The target is the flagellar assembly factor FliW from Bacillales, possibly a single domain of it, and the binder is an antibody Fv with a heavy chain (HC) and a light chain (LC), each numbered sequentially along the sequence shown.

Target: MNIQTKFLGEVEINLSEIITFENGLPGFQEYTKYILLGLDADLPIALLQSTEDEQIGFVVGYPFAFKQDYAFELSEEDKEQLQFEEESEAATYTVITLKENFADSTINLLAPIVINMKQKLGKQIVLQDSEKYPLRYQIAIAEGSGK
Starting binder: VH: QVQLPESGPRLVKPSETLSLTCSVSGESIFDLRYAWTWIRQHPGKGLEWIGNINVFEKTKYSPSLKTRLTISIDTSKNQFYLRLNSATAADTAVYYCARVSLYYLGSWLIPTGLDVWGQGTTVTVSS VL: DIVMTQSPLSLPVTPGEPASISCRSSQSLLYSKGKNLLDWYLQKPGQSPQLLIYLASNRASGVPDRFSGSGSGTYFTLKISRVEAEDVGVYYCMQLVQYPFTFGQGTKVEIK

A model of the two together, with the target as the first chain:
Amino acid sequence: MNIQTKFLGEVEINLSEIITFENGLPGFQEYTKYILLGLDADLPIALLQSTEDEQIGFVVGYPFAFKQDYAFELSEEDKEQLQFEEESEAATYTVITLKENFADSTINLLAPIVINMKQKLGKQIVLQDSEKYPLRYQIAIAEGSGK
Amino acid sequence: QVQLPESGPRLVKPSETLSLTCSVSGESIFDLRYAWTWIRQHPGKGLEWIGNINVFEKTKYSPSLKTRLTISIDTSKNQFYLRLNSATAADTAVYYCARVSLYYLGSWLIPTGLDVWGQGTTVTVSS
Amino acid sequence: DIVMTQSPLSLPVTPGEPASISCRSSQSLLYSKGKNLLDWYLQKPGQSPQLLIYLASNRASGVPDRFSGSGSGTYFTLKISRVEAEDVGVYYCMQLVQYPFTFGQGTKVEIK
């Protein structure tokens, strides 16, 4: 299957790789089908691209690469909606807001995207403590940020 | 009409730093579809890949040059740069900048096709 | 490092006749989905190199259809079905499967 993407042009995907966000993402609820496309093998960065609209795509990152002590608990409701049977099924991503100088980019630690990789189900979780989980955590001040 | 003119000093003294600028015109350098490349060609010889940089500032360097080499990018000026420290006569060459297309193959963006090249600038390392 | 070996190194041609250049790599250039990360370039006299072929067989934009690339794994061929006077210059293959990226030593094509 070929799709058009926000940043990469036409990309061939397998239907088995599509991740379903049953209620969409906040602000984009009408789009429920996404694909993760790796952008660089040596960086923890990917494109979360809607398969339904080429204009809807988000640069996401592995938050633990930028904040090593990043941690949060899923509610029992979220665990049930994502159909987790084992913790090893979970993958966590955060939206990156890119700046022209990449070191000035920020990641959204307040609203991680959690994916059950086995069931291909995803949800964006909004955490409660905005002081502990900043909405715009700068990559340049992150302990694990690359130089 | 994308153009990649190279600029910088044509004569460099031994032990000094070779510094070049590639100015990208006709498009934004801040583009996820591309990476930015330095290539050189010694007098009467073939082509040698020096290194790449992408918009995430991730670099890859030729191992033979790595200890002396820095490639950097400034998206606000639409430029990327080559610095080669401790120049020797062996660094005398024509230097090219080039754009490489990135293709999504398997799980990653992979460089393939240096589709736009600068005109080249000759750098002589001599006392 | 992957060594790229071109043959022949010098190729005198007569306009209107076919030409063929081979490129052999010390390791497989096959990556994923049957794609080989092998480019062909032409450097005309006094000019910068120009992309002819990428992914072993795809013609770059604006490249005449008399140029074709083929091969897989460790052996690749560039063919010119009918050589024209403007096709003179040095042809290079390049592998992009493994860092550092490496070029062949070049094949000089010139009119007899």

The structures are computed, and the changes in binding reflect how a structure prediction model judged each variant's interface; nothing here was measured.

The first variant was built from the starting design, which served as the current lead, and carried HC R33L/F56A/K58Y. Toward the target, it was predicted to be by far the weaker binder, so the lead stayed as it was. In the lead, Arg33 in CDR-H1 packed on the target's Leu8, while two CDR-H2 residues did separate jobs: Phe56 sat among the target's Leu39, Leu43, Ile45, Leu98 and Phe102, and Lys58 lay against its Asp42. The model could not place the variant reliably, so its new contacts cannot be read. Cutting Phe56 back to a methyl group probably cost much greasy contact, but three replacements came together and none can be blamed alone.

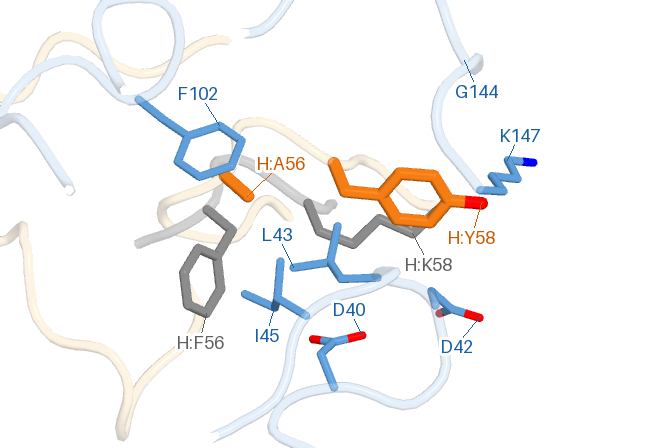
HC F56A/K58Y, with the old side chains in gray, the new ones in orange and target residues, including Asp42, Leu43, Ile45 and Phe102, in blue. In every panel, a dashed line is a polar contact in that particular model; the text counts only contacts that most of the models share.

The next variant carried a single replacement in CDR-H2, HC F56S. With it in place, the interaction with the target was predicted to be severely undermined, and the lead was kept. Phe56 had packed on five target residues, Leu39, Leu43, Ile45, Leu98 and Phe102. Serine is small and polar, and the model again found no dependable placement for the variant. The likely reason is that serine could not replace the lost hydrophobic surface. Because nothing else changed, this result does isolate position 56.

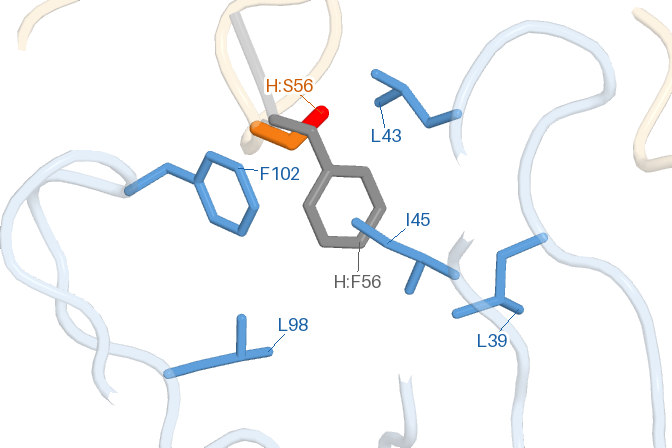
HC F56S, laid onto the earlier design's pose, with the target's Leu39, Leu43, Ile45, Leu98 and Phe102.

HC K60R, also in CDR-H2, exchanged one positively charged side chain for another. In the model's prediction, it appeared to boost binding, and the variant became the current lead. Lys60 had formed a salt bridge with the target's Asp42; Arg60 bridged both Asp40 and Asp42. Elsewhere, HC Phe30 gained contact with the target's Glu100, while HC Lys58 let go of Asp42 and HC Tyr104 of Gly38. Arginine spreads its charge over a broader group than lysine does, which probably helped it serve two acids at once.

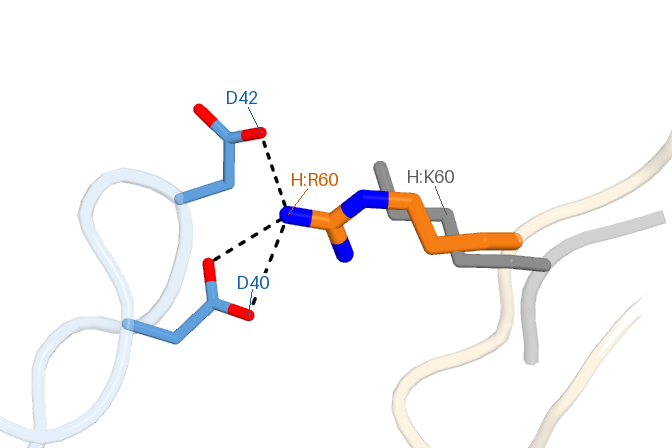
HC K60R beside the target's Asp40 and Asp42.

Predicted affinity for HC L32Y, a CDR-H1 replacement: a decline from the current lead, which therefore stood. Leu32 had packed on the target's Phe7. Tyr32 kept that contact and added Leu98, and HC Ser107 gained a backbone-to-backbone hydrogen bond with the target's Gly38, but HC Phe30 lost its hold on Leu98. On a simple tally the variant had not lost ground, so the contacts do not fully explain the result. One possibility is that tyrosine's polar hydroxyl suited this greasy spot less well than leucine did.

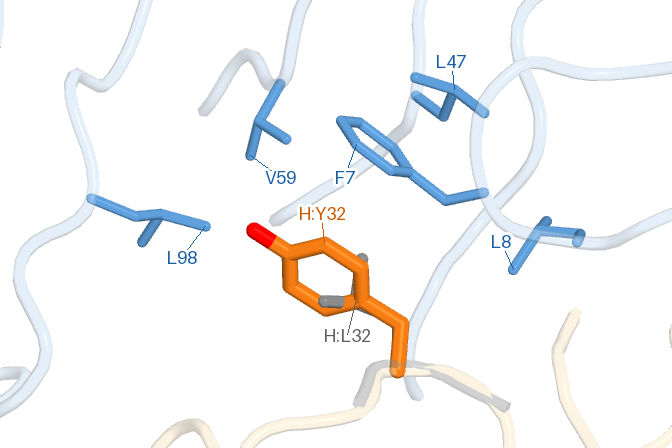
HC L32Y near the target's Phe7, Leu8 and Leu98.

Another CDR-H1 variant, HC F30Y, was built from the current lead. Toward the target, it was predicted to be neither clearly stronger nor clearly weaker, and it was not carried forward. Phe30 had packed on the target's Leu98 and Glu100. Tyr30 stayed on Glu100 and used its side chain to hydrogen-bond to the backbone of Lys99, but no longer packed on Leu98. Nearby, HC Thr75 gained a hydrogen bond from its own backbone to Asn101 but stopped packing on Glu100, and HC Phe56 lost Leu98. The polar gain and the greasy losses probably came close to cancelling.

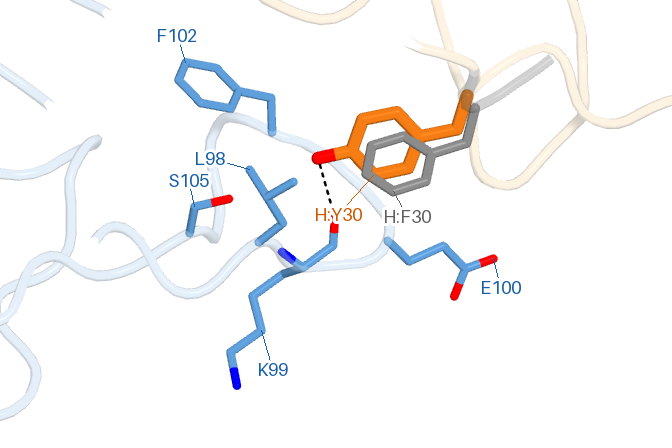
HC F30Y with the target's Leu98, Lys99 and Glu100.

HC W108Y replaced one aromatic residue with a smaller one in CDR-H3. Once it was made, the interaction with the target was predicted to be strengthened, and the variant became the current lead. Trp108 had packed on the target's Gly38, Leu39, Asp40 and Ala41; Tyr108 kept all of these but Leu39. Next to it, HC Ser107 formed a backbone-to-backbone hydrogen bond with Gly38. That bond had also appeared in the weaker L32Y variant, so it cannot guarantee a gain. A fair inference is that this spot needs a flat ring but not tryptophan's full bulk.

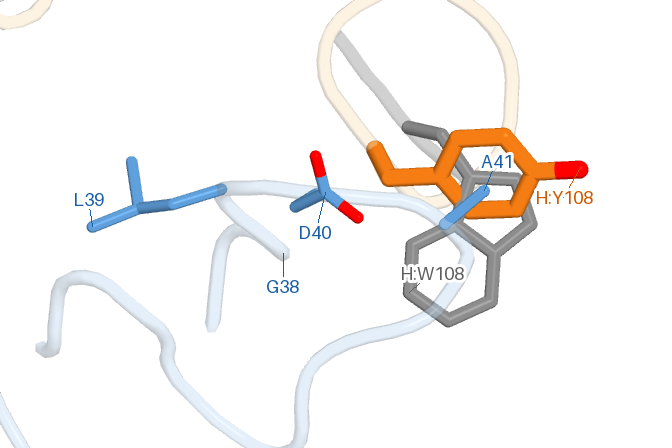
HC W108Y against the target's Gly38, Leu39, Asp40 and Ala41.

The variant HC R33K/F56L/R60E changed one CDR-H1 and two CDR-H2 positions. By prediction, it appeared to compromise binding, and the lead was retained. Arg33 had only grazed the target's Phe7 and Leu8, and Lys33 packed on Leu8. Leu56 kept most of Phe56's contacts but lost Leu39. Glu60 gave up both salt bridges and placed a negative charge close to Asp42. HC Lys58 took over bridges to Asp40 and Asp42, yet HC Asn54 lost its hydrogen bond to Asp40, and two CDR-H3 backbone bonds to Gly38 disappeared. Repulsion between like charges at position 60 is a likely contributor, though the three changes cannot be separated.

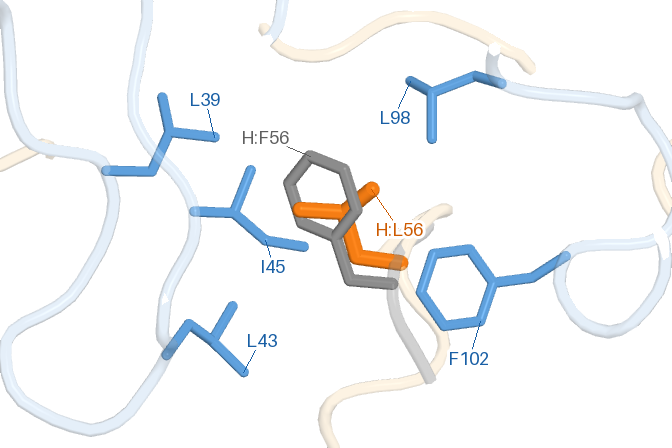
HC F56L among the target's Leu39, Leu43, Ile45, Leu98 and Phe102.

HC F30Y was then tried again, now alongside Tyr108. Its predicted affinity showed no real departure from the current lead, which kept Phe30. Phe30 had packed on the target's Leu98, Lys99 and Glu100. Tyr30 again stayed on Glu100 and hydrogen-bonded through its side chain to the backbone of Lys99, while HC Phe56 lost Leu98 and HC Thr75 stopped packing on Glu100. The same trade in a second background suggests that either aromatic residue will serve here.

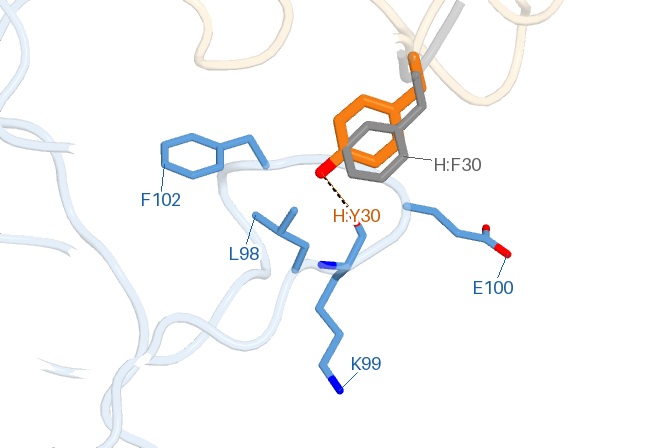
HC F30Y, in the Tyr108 background, with the target's Leu98, Lys99 and Glu100.

The HC L109Y variant placed a large aromatic side chain in CDR-H3. Toward the target, it was predicted to be much the weaker binder, and the lead was unchanged. Leu109 had packed on the target's Leu8 and Leu39, with a backbone-to-backbone hydrogen bond to Gly38. Tyr109 was modelled with exactly those contacts, so they do not explain the drop. Tyrosine's extra bulk may have fitted poorly, but that is only a guess.

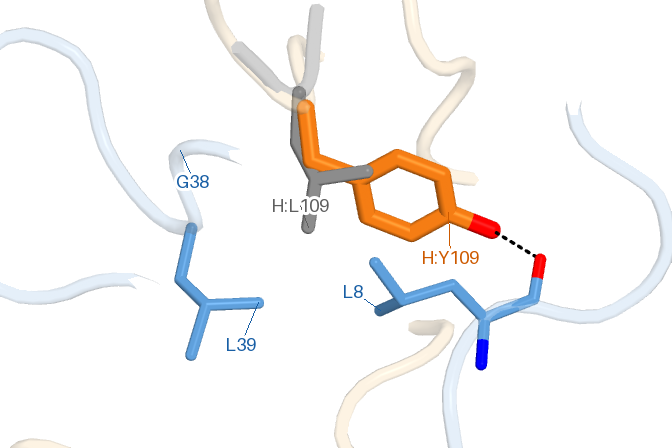
HC L109Y with the target's Leu8, Gly38 and Leu39.

Attention moved to the light chain with LC K33N in CDR-L1. After this replacement, the interaction was predicted to be preserved about as in the current lead, which was kept. Lys33 had made only slight contact with the target's Glu12, and Asn33 made no steady contact at all. Removing a positive charge near an acid might be expected to hurt, but so loose a contact probably had little to lose.

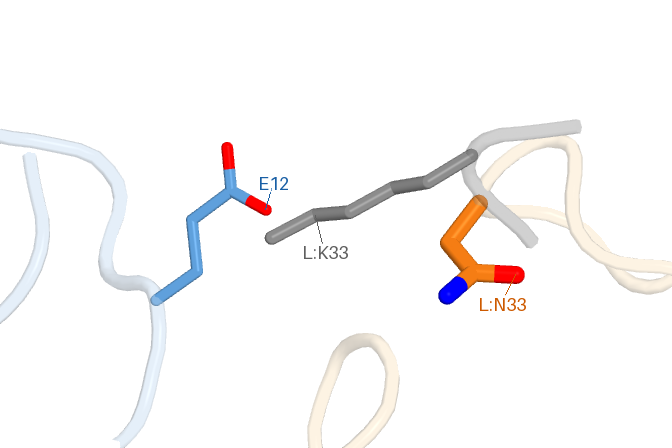
LC K33N near the target's Glu12.

HC D31N/E57L/Y108H combined replacements in all three heavy-chain CDRs. In the model's prediction, it appeared to boost binding, and it became the current lead with all three carried forward. Residue 31 had no steady target contact before or after. Glu57 had only brushed the target's Asn101, Phe102 and Ala103, whereas Leu57 packed on Phe102, Gly144 and Ser145. His108 kept Tyr108's contacts with Gly38, Asp40 and Ala41. Around them, HC Arg33 reached Phe7, HC Ile53 reached Gly144, and HC Thr59 hydrogen-bonded to Glu143. Leucine's greasy side chain beside Phe102 is the most visible likely source of the gain, but no variant isolated it.

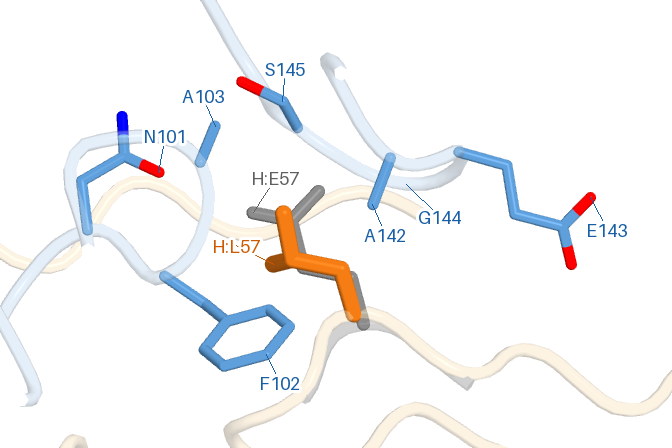
HC E57L with the target's Phe102, Gly144 and Ser145.

Predicted affinity for HC L57I/T59Y/Y104L: a steep decline from the current lead, which remained in place. Leu57 had packed on the target's Phe102, Gly144 and Ser145, Thr59 had hydrogen-bonded to Glu143, and Tyr104 in CDR-H3 had packed on Val11 and Leu37. The model had no reliable placement for the variant, so the fate of each contact is unknown. Losing the aromatic ring at 104 may have mattered, but the three replacements cannot be told apart.

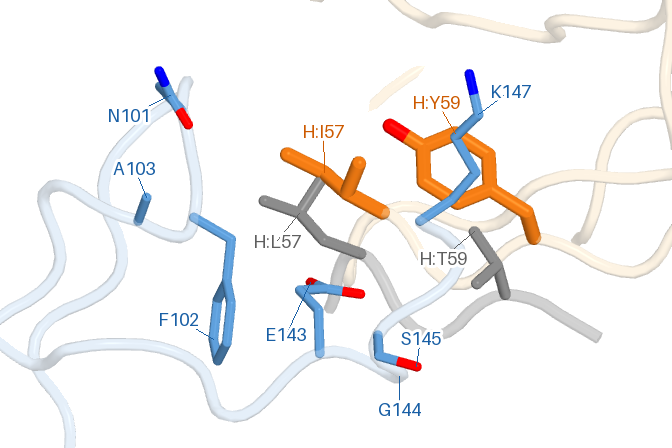
HC L57I/T59Y with the target's Phe102, Glu143, Gly144 and Ser145.

HC L109I exchanged leucine for its isomer in CDR-H3. Toward the target, the variant was predicted to be the weaker binder, and Leu109 stayed. Ile109 packed on the target's Gly38, Leu39 and Asp40, but lost Leu8 and its backbone bond to Gly38. HC Ser107 lost its own backbone bond to Gly38 as well, and HC Arg33 and HC Tyr104 each dropped a contact. HC Leu32 and HC Lys58 picked up others, evidently without making up the difference. Since the two residues are equally greasy, the shape of the side chain probably mattered.

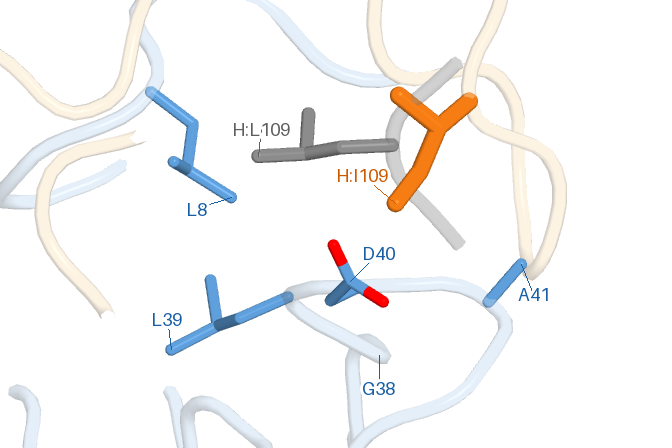
HC L109I with the target's Leu8, Gly38, Leu39 and Asp40.

HC F30L/F56W/Y104F altered three aromatic positions together. Once they were made, the interaction with the target was predicted to be badly undermined, and the lead stood. Leu30 barely reached Glu100, where Phe30 had packed on Leu98, Lys99 and Glu100. Trp56 and Phe104 kept the contacts of the residues they replaced. Farther off, HC Ile53 lost Gly144, HC Leu57 lost Ser145, and HC Thr59 lost its hydrogen bond to Glu143. Loss of the ring at position 30 is one plausible factor, but the cause cannot be assigned.

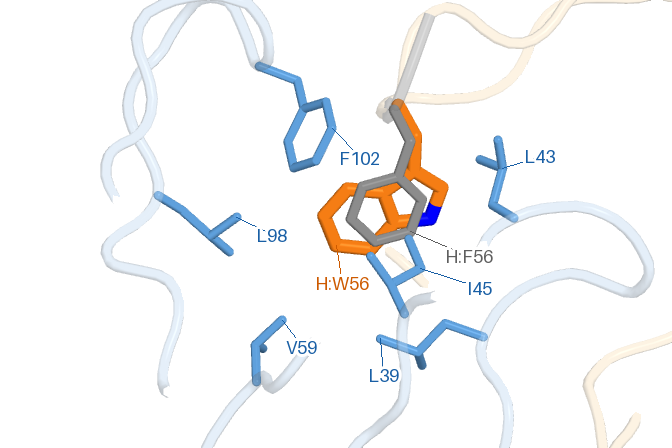
HC F56W among the target's Leu39, Leu43, Ile45, Leu98 and Phe102.

The best design overall was therefore the D31N/E57L/Y108H variant, which also carried K60R. It differs from the starting design by HC D31N, E57L, K60R and W108H, and is predicted to bind far better.

Final binder: VH: QVQLPESGPRLVKPSETLSLTCSVSGESIFNLRYAWTWIRQHPGKGLEWIGNINVFLKTRYSPSLKTRLTISIDTSKNQFYLRLNSATAADTAVYYCARVSLYYLGSHLIPTGLDVWGQGTTVTVSS VL: DIVMTQSPLSLPVTPGEPASISCRSSQSLLYSKGKNLLDWYLQKPGQSPQLLIYLASNRASGVPDRFSGSGSGTYFTLKISRVEAEDVGVYYCMQLVQYPFTFGQGTKVEIK

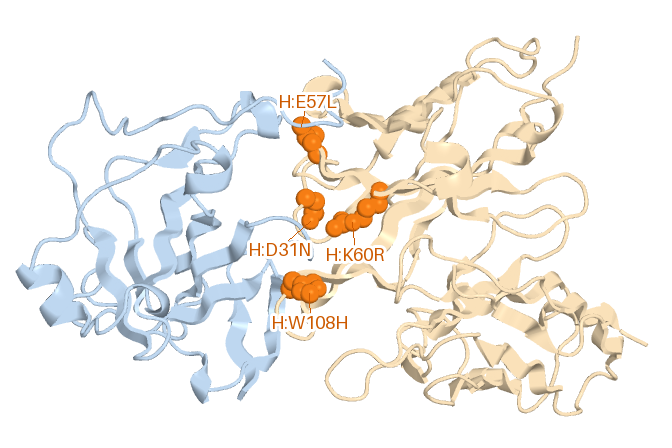
The whole final complex, with the target in pale blue, the binder in pale orange and the side chains that differ from the start as orange spheres.

For this target, the predictions favor a greasy heavy-chain core ringed by well-placed charge. Position 56 carries the center and wants phenylalanine: serine alone was ruinous, and alanine, leucine and tryptophan appeared only in losing combinations. Position 109 wants leucine, since both tyrosine and isoleucine fell short, and position 32 favors leucine over tyrosine. Position 30 accepts phenylalanine or tyrosine. Position 108 favors a ring smaller than tryptophan; tyrosine earned its place alone, histidine only in company. Position 60 wants arginine to face Asp40 and Asp42, and an acid there is best avoided. Leucine at 57 and tyrosine at 104 look worth keeping, though neither was tested in isolation. LC position 33 seems tolerant, even though the final model shows its lysine in a salt bridge with Glu12. Above all, avoid small polar residues in the greasy center, and do not assume that a side chain which keeps its contacts will keep its predicted binding.